Researcher: The target is a methylated-DNA-[protein]-cysteine S-methyltransferase DNA binding domain-containing protein from Candidatus Roizmanbacteria.

Target sequence: MKNEKEVEKQLLKLLEHIPKGKVTTYKILAEELNINNARFVGKMLHKNERPDMFPCHRVVRSDGSIAEGYAFGGRAAQIVLLKKEGVPFKASRVDISKALCILKHY

Starting nanobody, numbered sequentially along the chain: EVKLVESGGGLVQPGGSLRLSCAASGSTSRFYRMGWYRQTPGKQRDLVADITSYGTIDYGDSVKGRFTISRDNTKNTVYLQMNSLKPEDTAVYYCYGILKYSNLYWGQGTQVTVSS

Folding the sequences together gives this model.
Amino acid sequence: MKNEKEVEKQLLKLLEHIPKGKVTTYKILAEELNINNARFVGKMLHKNERPDMFPCHRVVRSDGSIAEGYAFGGRAAQIVLLKKEGVPFKASRVDISKALCILKHY
Amino acid sequence: EVKLVESGGGLVQPGGSLRLSCAASGSTSRFYRMGWYRQTPGKQRDLVADITSYGTIDYGDSVKGRFTISRDNTKNTVYLQMNSLKPEDTAVYYCYGILKYSNLYWGQGTQVTVSS
């Protein structure tokens, strides 16, 4: 079983590969990290000290909804950041069909 | 109470310059991100420029090369130098700021009008 610090390091590396205009999901990150708990991914993202290097705002729920607890200004700030990057929305949700980053192609 | 107060707006002729300032009060913590959005009637707010406490800067495509954002982290103050102004830059300019583990904050806006 991987320790928490190693998993956090791997999570930050995954975040670096998510380009502007694209998103990933807590579920996909949990699968990539080989952990069963997407909530744990959210907890680790909340600890991110360098969101300018590791774009945690590009992580959303699988249905495109925005979690409440984004560490750098909450849901409102996360929406502002995604919209300024050109991430497509359908009403209040990210349009996952257009915005999802396919990590295997990078 | 955290407040953002804009200043420096006004009326200017095309080709002119203005300098906007935005000062935060009510927070001892440094803002992670500060910047400017602008809005014309009937449209959503659009990014003008923002800057992080780490020095990462983004500009809106329509202002790149003409506007310069800078910040004084010790005062939680952000500045926008606007050169080569065009009529399409006419808008209400809103300062915004993001505090870690807190909220997104908006100022009340300052009018910039570019007209002959």

Modeller: All structures and outcomes here are computed predictions, untested by experiment.

Researcher: How would binding shift if the binder took on L104G?

Modeller: It would likely weaken sharply. L104, in the binder's CDR3, rests against target A76, A77 and V80. Glycine removes the side chain covering this hydrophobic patch, which may be why the variant has no reliable pose. The starting sequence remains the working design.

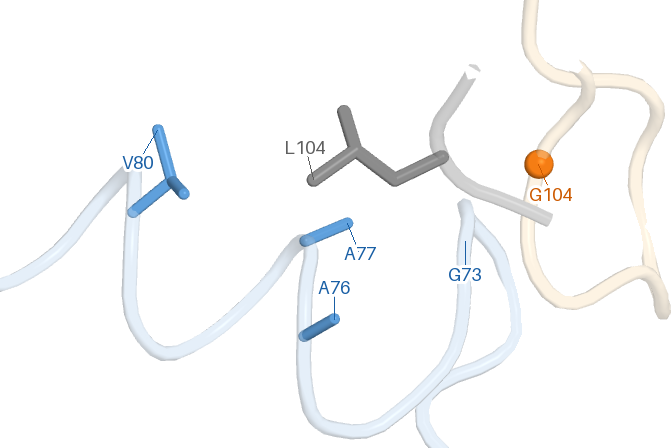
L104G beside target G73, A76, A77 and V80, with the old side chain gray, the new residue orange and the target's residues blue. These views use one predicted model apiece and draw its polar contacts as dashes; the text counts only contacts that most of the models share.

Researcher: True or false: R33Q with Y96D makes a weaker binder.

Modeller: True, it is predicted to be far weaker. R33 in CDR1 leans on target L81, close to the like charge of K84, while Y96 in CDR3 only grazes that lysine. The variant cannot be placed with confidence, and neither change can be blamed alone. Both are dropped.

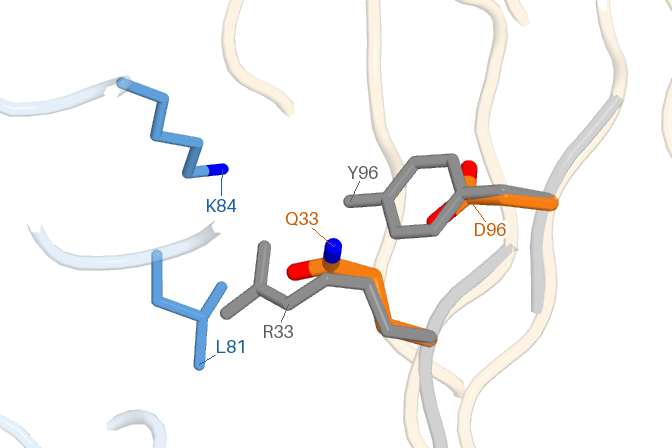
R33Q and Y96D laid onto the earlier pose, near target L81 and K84.

Researcher: Is K100F with S102T an improvement or a regression?

Modeller: A large predicted regression. In CDR3, K100 forms a salt bridge with target E49 and contacts F72, while S102 skims target A71, G73 and G74. No trustworthy pose emerges. Phenylalanine cannot keep the charge pair, a plausible cost, though the threonine may also contribute.

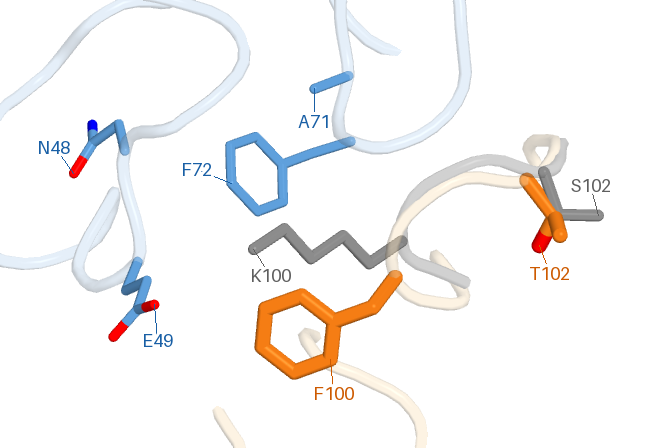
K100F and S102T with target N48, E49, A71 and F72.

Researcher: If the working design acquires I98R and Y101F, which way does binding move?

Modeller: Steeply downward, most likely. In CDR3, I98 nestles against target F72, A77 and L81, and Y101 contacts target H46 and A71, hydrogen bonding to both backbones. The variant's placement is uncertain. A charge among hydrophobic residues is a likely problem, but the tyrosine hydroxyl disappears at the same time.

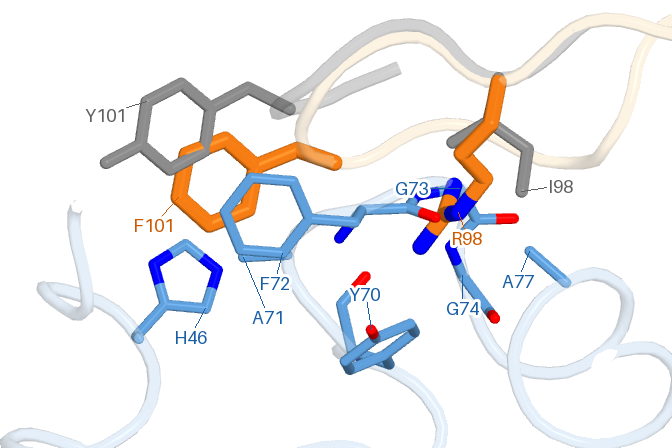
I98R and Y101F laid onto the earlier pose, with target residues including H46, A71, F72 and A77.

Researcher: Is Y101W likely to harm binding?

Modeller: No, it is likely neutral. Tryptophan keeps the packing against target H46 and A71 and the backbone-to-backbone bond with A71. It loses the hydrogen bond to the H46 backbone, which suggests that bond is dispensable. The working design keeps Y101.

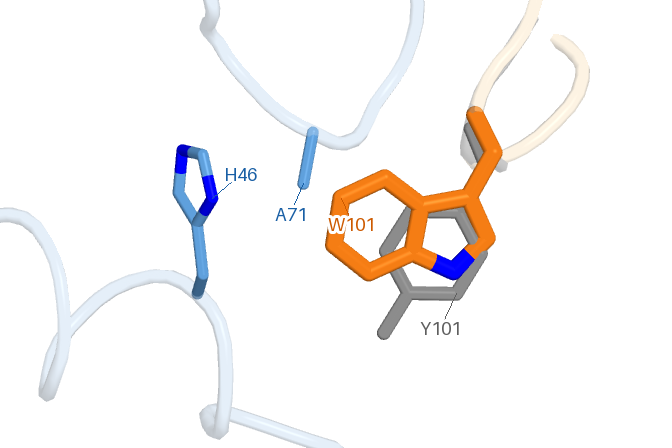
Y101W beside target H46 and A71.

Researcher: How would binding shift with Y32W and Y54F together?

Modeller: It would probably strengthen, and both enter the working design. In CDR1, W32 still meets target P51 and F72, trading a hydrogen bond to the D52 backbone for contact with L81. In CDR2, F54 stays against target R50 and D52 but gives up the bond to the E49 backbone. Extra hydrophobic contact may outweigh the lost bonds, though the two contributions cannot be separated.

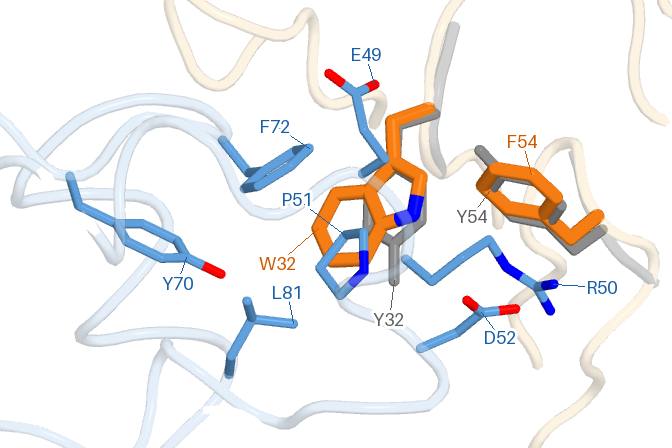
Y32W and Y54F with target residues including E49, R50, P51, D52, F72 and L81.

Researcher: True or false: L104G weakens this updated binder.

Modeller: True, predicted binding falls a long way. Here L104 contacts target A77 and V80, and its backbone bonds to that of target G73. With glycine there is no convincing pose, so this design also appears to depend on the leucine.

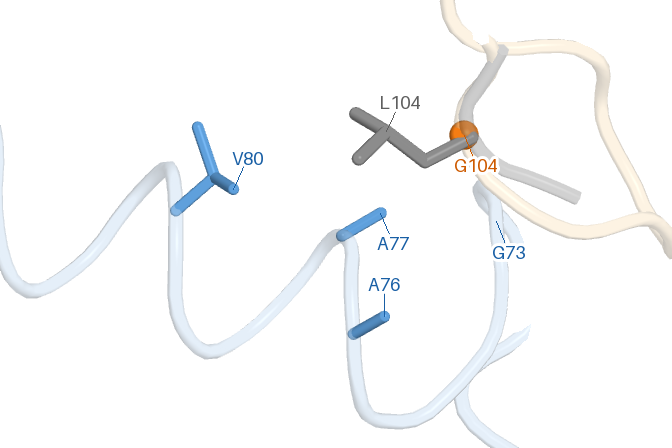
L104G near target G73, A76, A77 and V80.

Researcher: Is Y101W combined with L104G an improvement or a regression?

Modeller: A severe regression in the predictions. The working design holds target H46 and A71 through Y101, and target G73, A77 and V80 through L104. The variant has no dependable placement, so tryptophan apparently cannot make up for the missing leucine.

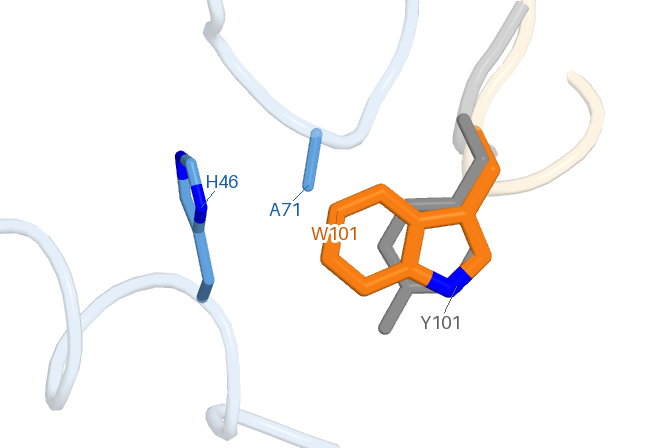
The Y101W change with target H46 and A71.

Researcher: Suppose the working design acquires R33L. Where does binding go?

Modeller: Upward, most likely, and the change is kept. Arginine packs against target L81 but holds a positive charge near target K84. Leucine only brushes those residues, so the gain plausibly comes from relieving repulsion, even at some cost in packing.

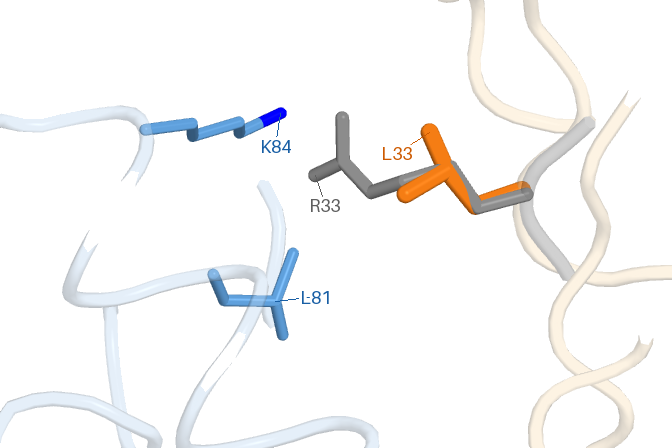
R33L beside target L81 and K84.

Researcher: Is L104G likely to be harmful on this background?

Modeller: No, it is likely beneficial, and it joins the working design. Leucine's packing on target A76, A77 and V80 gives way to faint contact with G73 and A77. Meanwhile, the binder's framework Y37 gains contact with target K84, and its Y96 with target V80. Only R33L distinguishes this from the previous trial of L104G alone. Perhaps, with the arginine gone, a smaller residue lets the binder settle differently against the target helix.

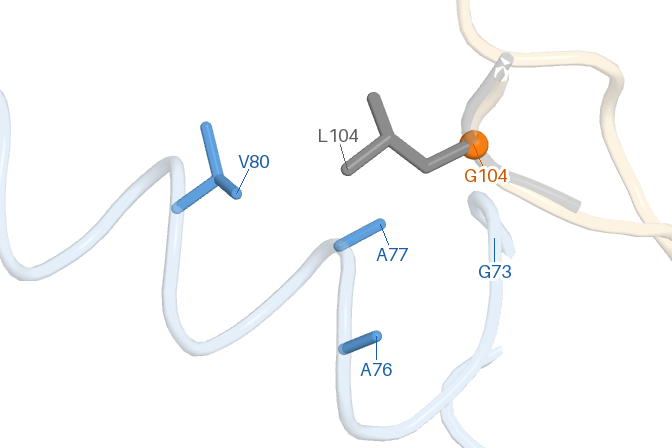
L104G with target G73, A76, A77 and V80.

Researcher: How would binding respond to D58E?

Modeller: It would probably not shift. Either acid at this CDR2 position forms salt bridges with target K20 and K84. Glutamate also approaches the like charge of target E85, while binder W106 gains contact with target V80. These effects may cancel, and D58 stays.

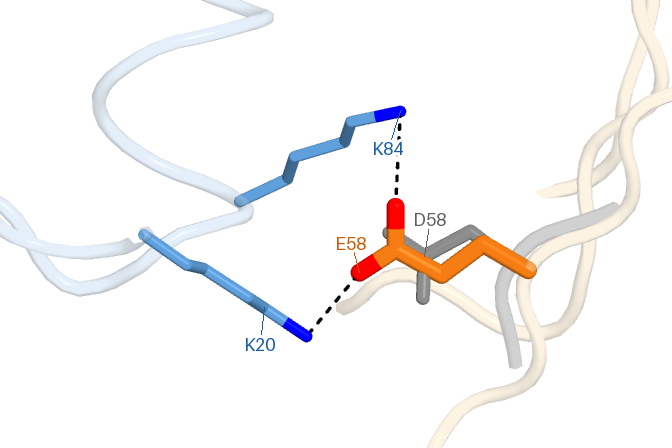
D58E beside target K20 and K84.

Researcher: True or false: W32Y with K100R makes a weaker binder.

Modeller: False, it is predicted to bind more strongly, and both are carried forward. The restored Y32 gives up target L81 and regains its bond to the D52 backbone. K100 at this stage only packs against target F72. Arginine keeps that contact, forms a salt bridge with target E49 and hydrogen bonds to the backbones of H46 and N48. Its branched, donor-rich tip seems well suited to those acceptors, although this trial does not isolate it.

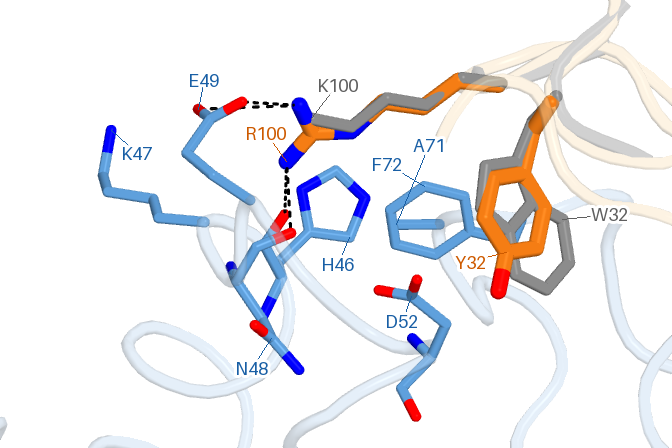
K100R and W32Y with target residues including H46, N48, E49, D52 and F72.

Researcher: Is R100I an improvement or a regression?

Modeller: A large computed regression. Isoleucine retains contact with target F72 but loses the polar links to H46, N48 and E49. A new contact between binder W106 and target V80 does not compensate, suggesting that position 100 needs more than hydrophobic bulk.

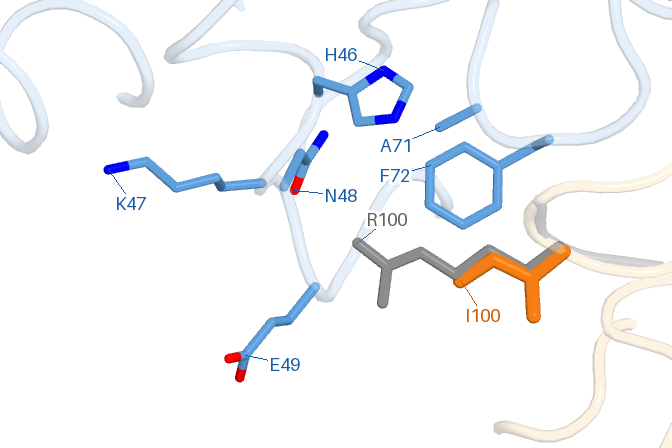
R100I with target residues including H46, N48, E49 and F72.

Researcher: If the working design takes on L99W, which way does binding move?

Modeller: Downward, most likely. L99 in CDR3 lightly touches target A71, F72 and G73, and tryptophan merely skims the last two. These marginal contacts do not explain the decline. L99 stays.

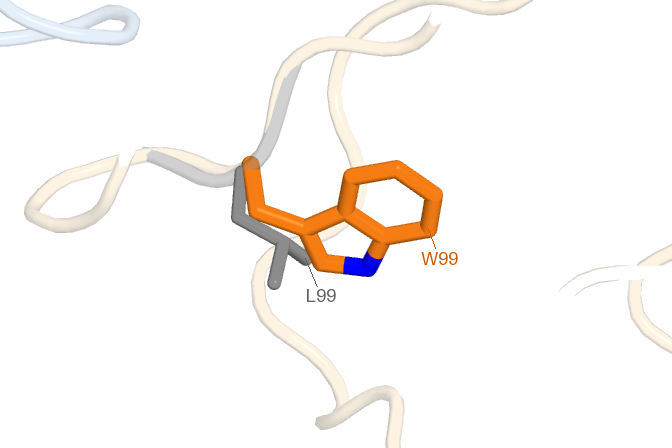
L99W, with no target residue close enough to be drawn.

Researcher: Is T52I likely to harm binding?

Modeller: Yes, it is likely very harmful. The binder's T52, in CDR2, scarcely reaches target D52. Isoleucine presses against that aspartate, while binder Y32 loses its bond to the aspartate's backbone and binder T56 loses both its hydrogen bond and its packing there. The larger, nonpolar side chain seems to disrupt a polar network.

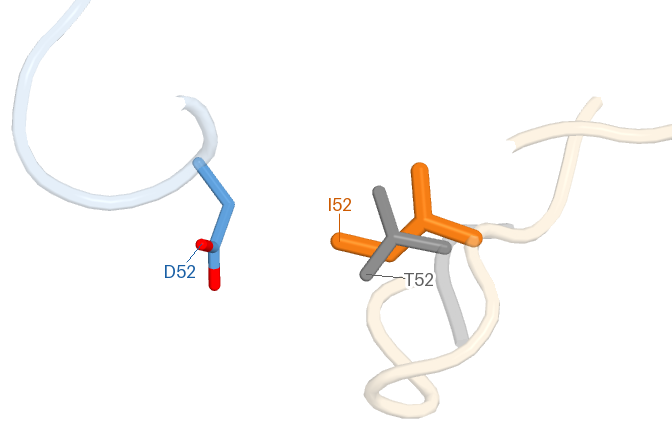
T52I beside target D52.

Researcher: How would binding shift with D50Y and I98L?

Modeller: It would likely weaken greatly. D50 in CDR2 forms a salt bridge with target K84, and I98 fits against target F72, A77 and L81. The variant lacks a reliable pose. Losing the charge, reshaping the hydrophobic contact, or both could be responsible.

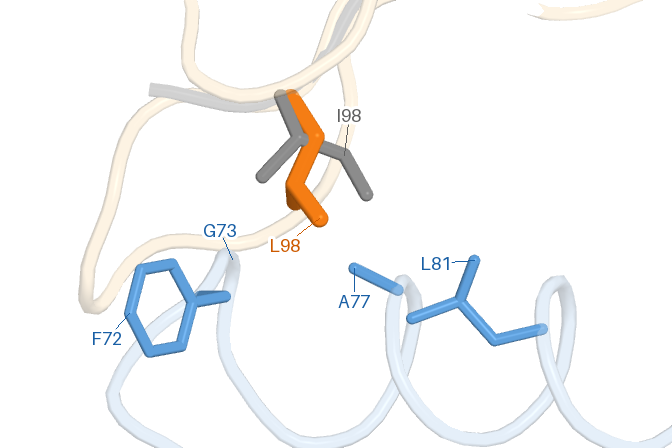
I98L laid onto the earlier pose, with target F72, G73, A77 and L81.

Researcher: True or false: D58V with Y101S weakens the binder.

Modeller: True, modelled binding is much weaker, and the binder's position becomes uncertain. Valine cannot replace D58's salt bridges to target K20 and K84, and serine lacks the ring that Y101 lays against target H46 and A71. Earlier neutral changes at these positions preserve the acid and an aromatic ring, so either loss could matter.

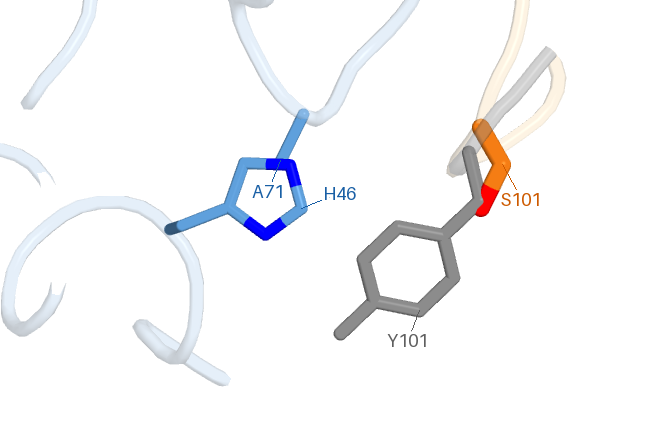
Y101S laid onto the earlier pose, near target H46 and A71.

Researcher: Is T52R with S102T an improvement or a regression?

Modeller: A large predicted regression. Arginine replaces a light touch on target D52 with a positive charge near target K84. Binder Y32 and T56 lose the same links to target D52 as with T52I, hinting that larger residues fit poorly here. Position 102 remains at the fringe, by target G73 and G74, though its share is unknown. Neither change is kept.

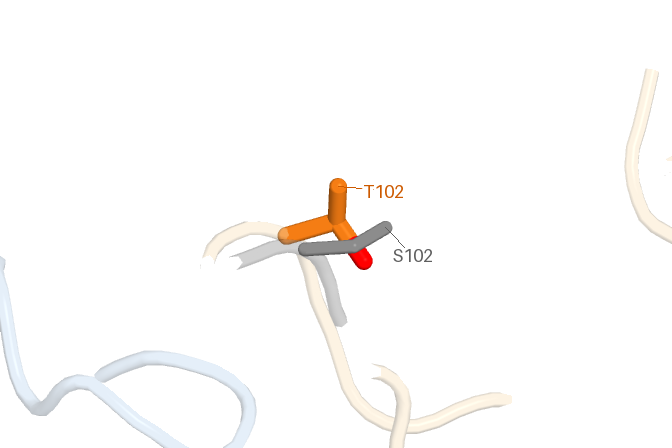
S102T, with no target residue near enough to be drawn.

Researcher: Which design is best overall?

Modeller: The one carrying R33L, Y54F, K100R and L104G, with position 32 back to tyrosine. It is predicted to bind far better than the start, and its interface is modelled with confidence.

Final sequence: EVKLVESGGGLVQPGGSLRLSCAASGSTSRFYLMGWYRQTPGKQRDLVADITSFGTIDYGDSVKGRFTISRDNTKNTVYLQMNSLKPEDTAVYYCYGILRYSNGYWGQGTQVTVSS

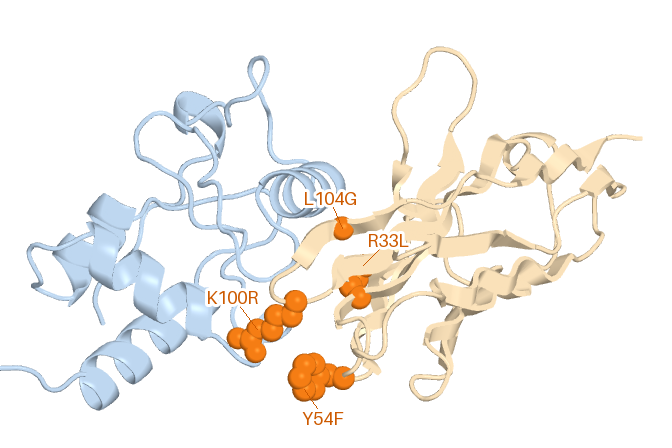
The final complex, with the target pale blue, the binder pale orange and side chains that differ from the start as orange spheres.

Researcher: What does this target want from a binder?

Modeller: The predictions favor a hydrophobic center flanked by matched charges. Binder I98 covers target F72, A77 and L81, with binder Y37 and Y96 against target V80. Aromatic rings suit position 32, by target P51 and F72, and position 54, by target R50 and D52. At 101, tyrosine or tryptophan serves against target H46 and A71.

They also favor acids at binder positions 50 and 58 facing target K84, with 58 reaching K20 too, and arginine at 100 for target E49 and the nearby backbone. A small threonine at 52 appears to let binder Y32 and T56 bond to target D52.

The predictions argue against positive charge near target K84, extra bulk at binder positions 52 or 99, and a purely hydrophobic residue at 100. Glycine at 104 is favored only once leucine replaces the binder's R33, so that choice depends on the rest of the design.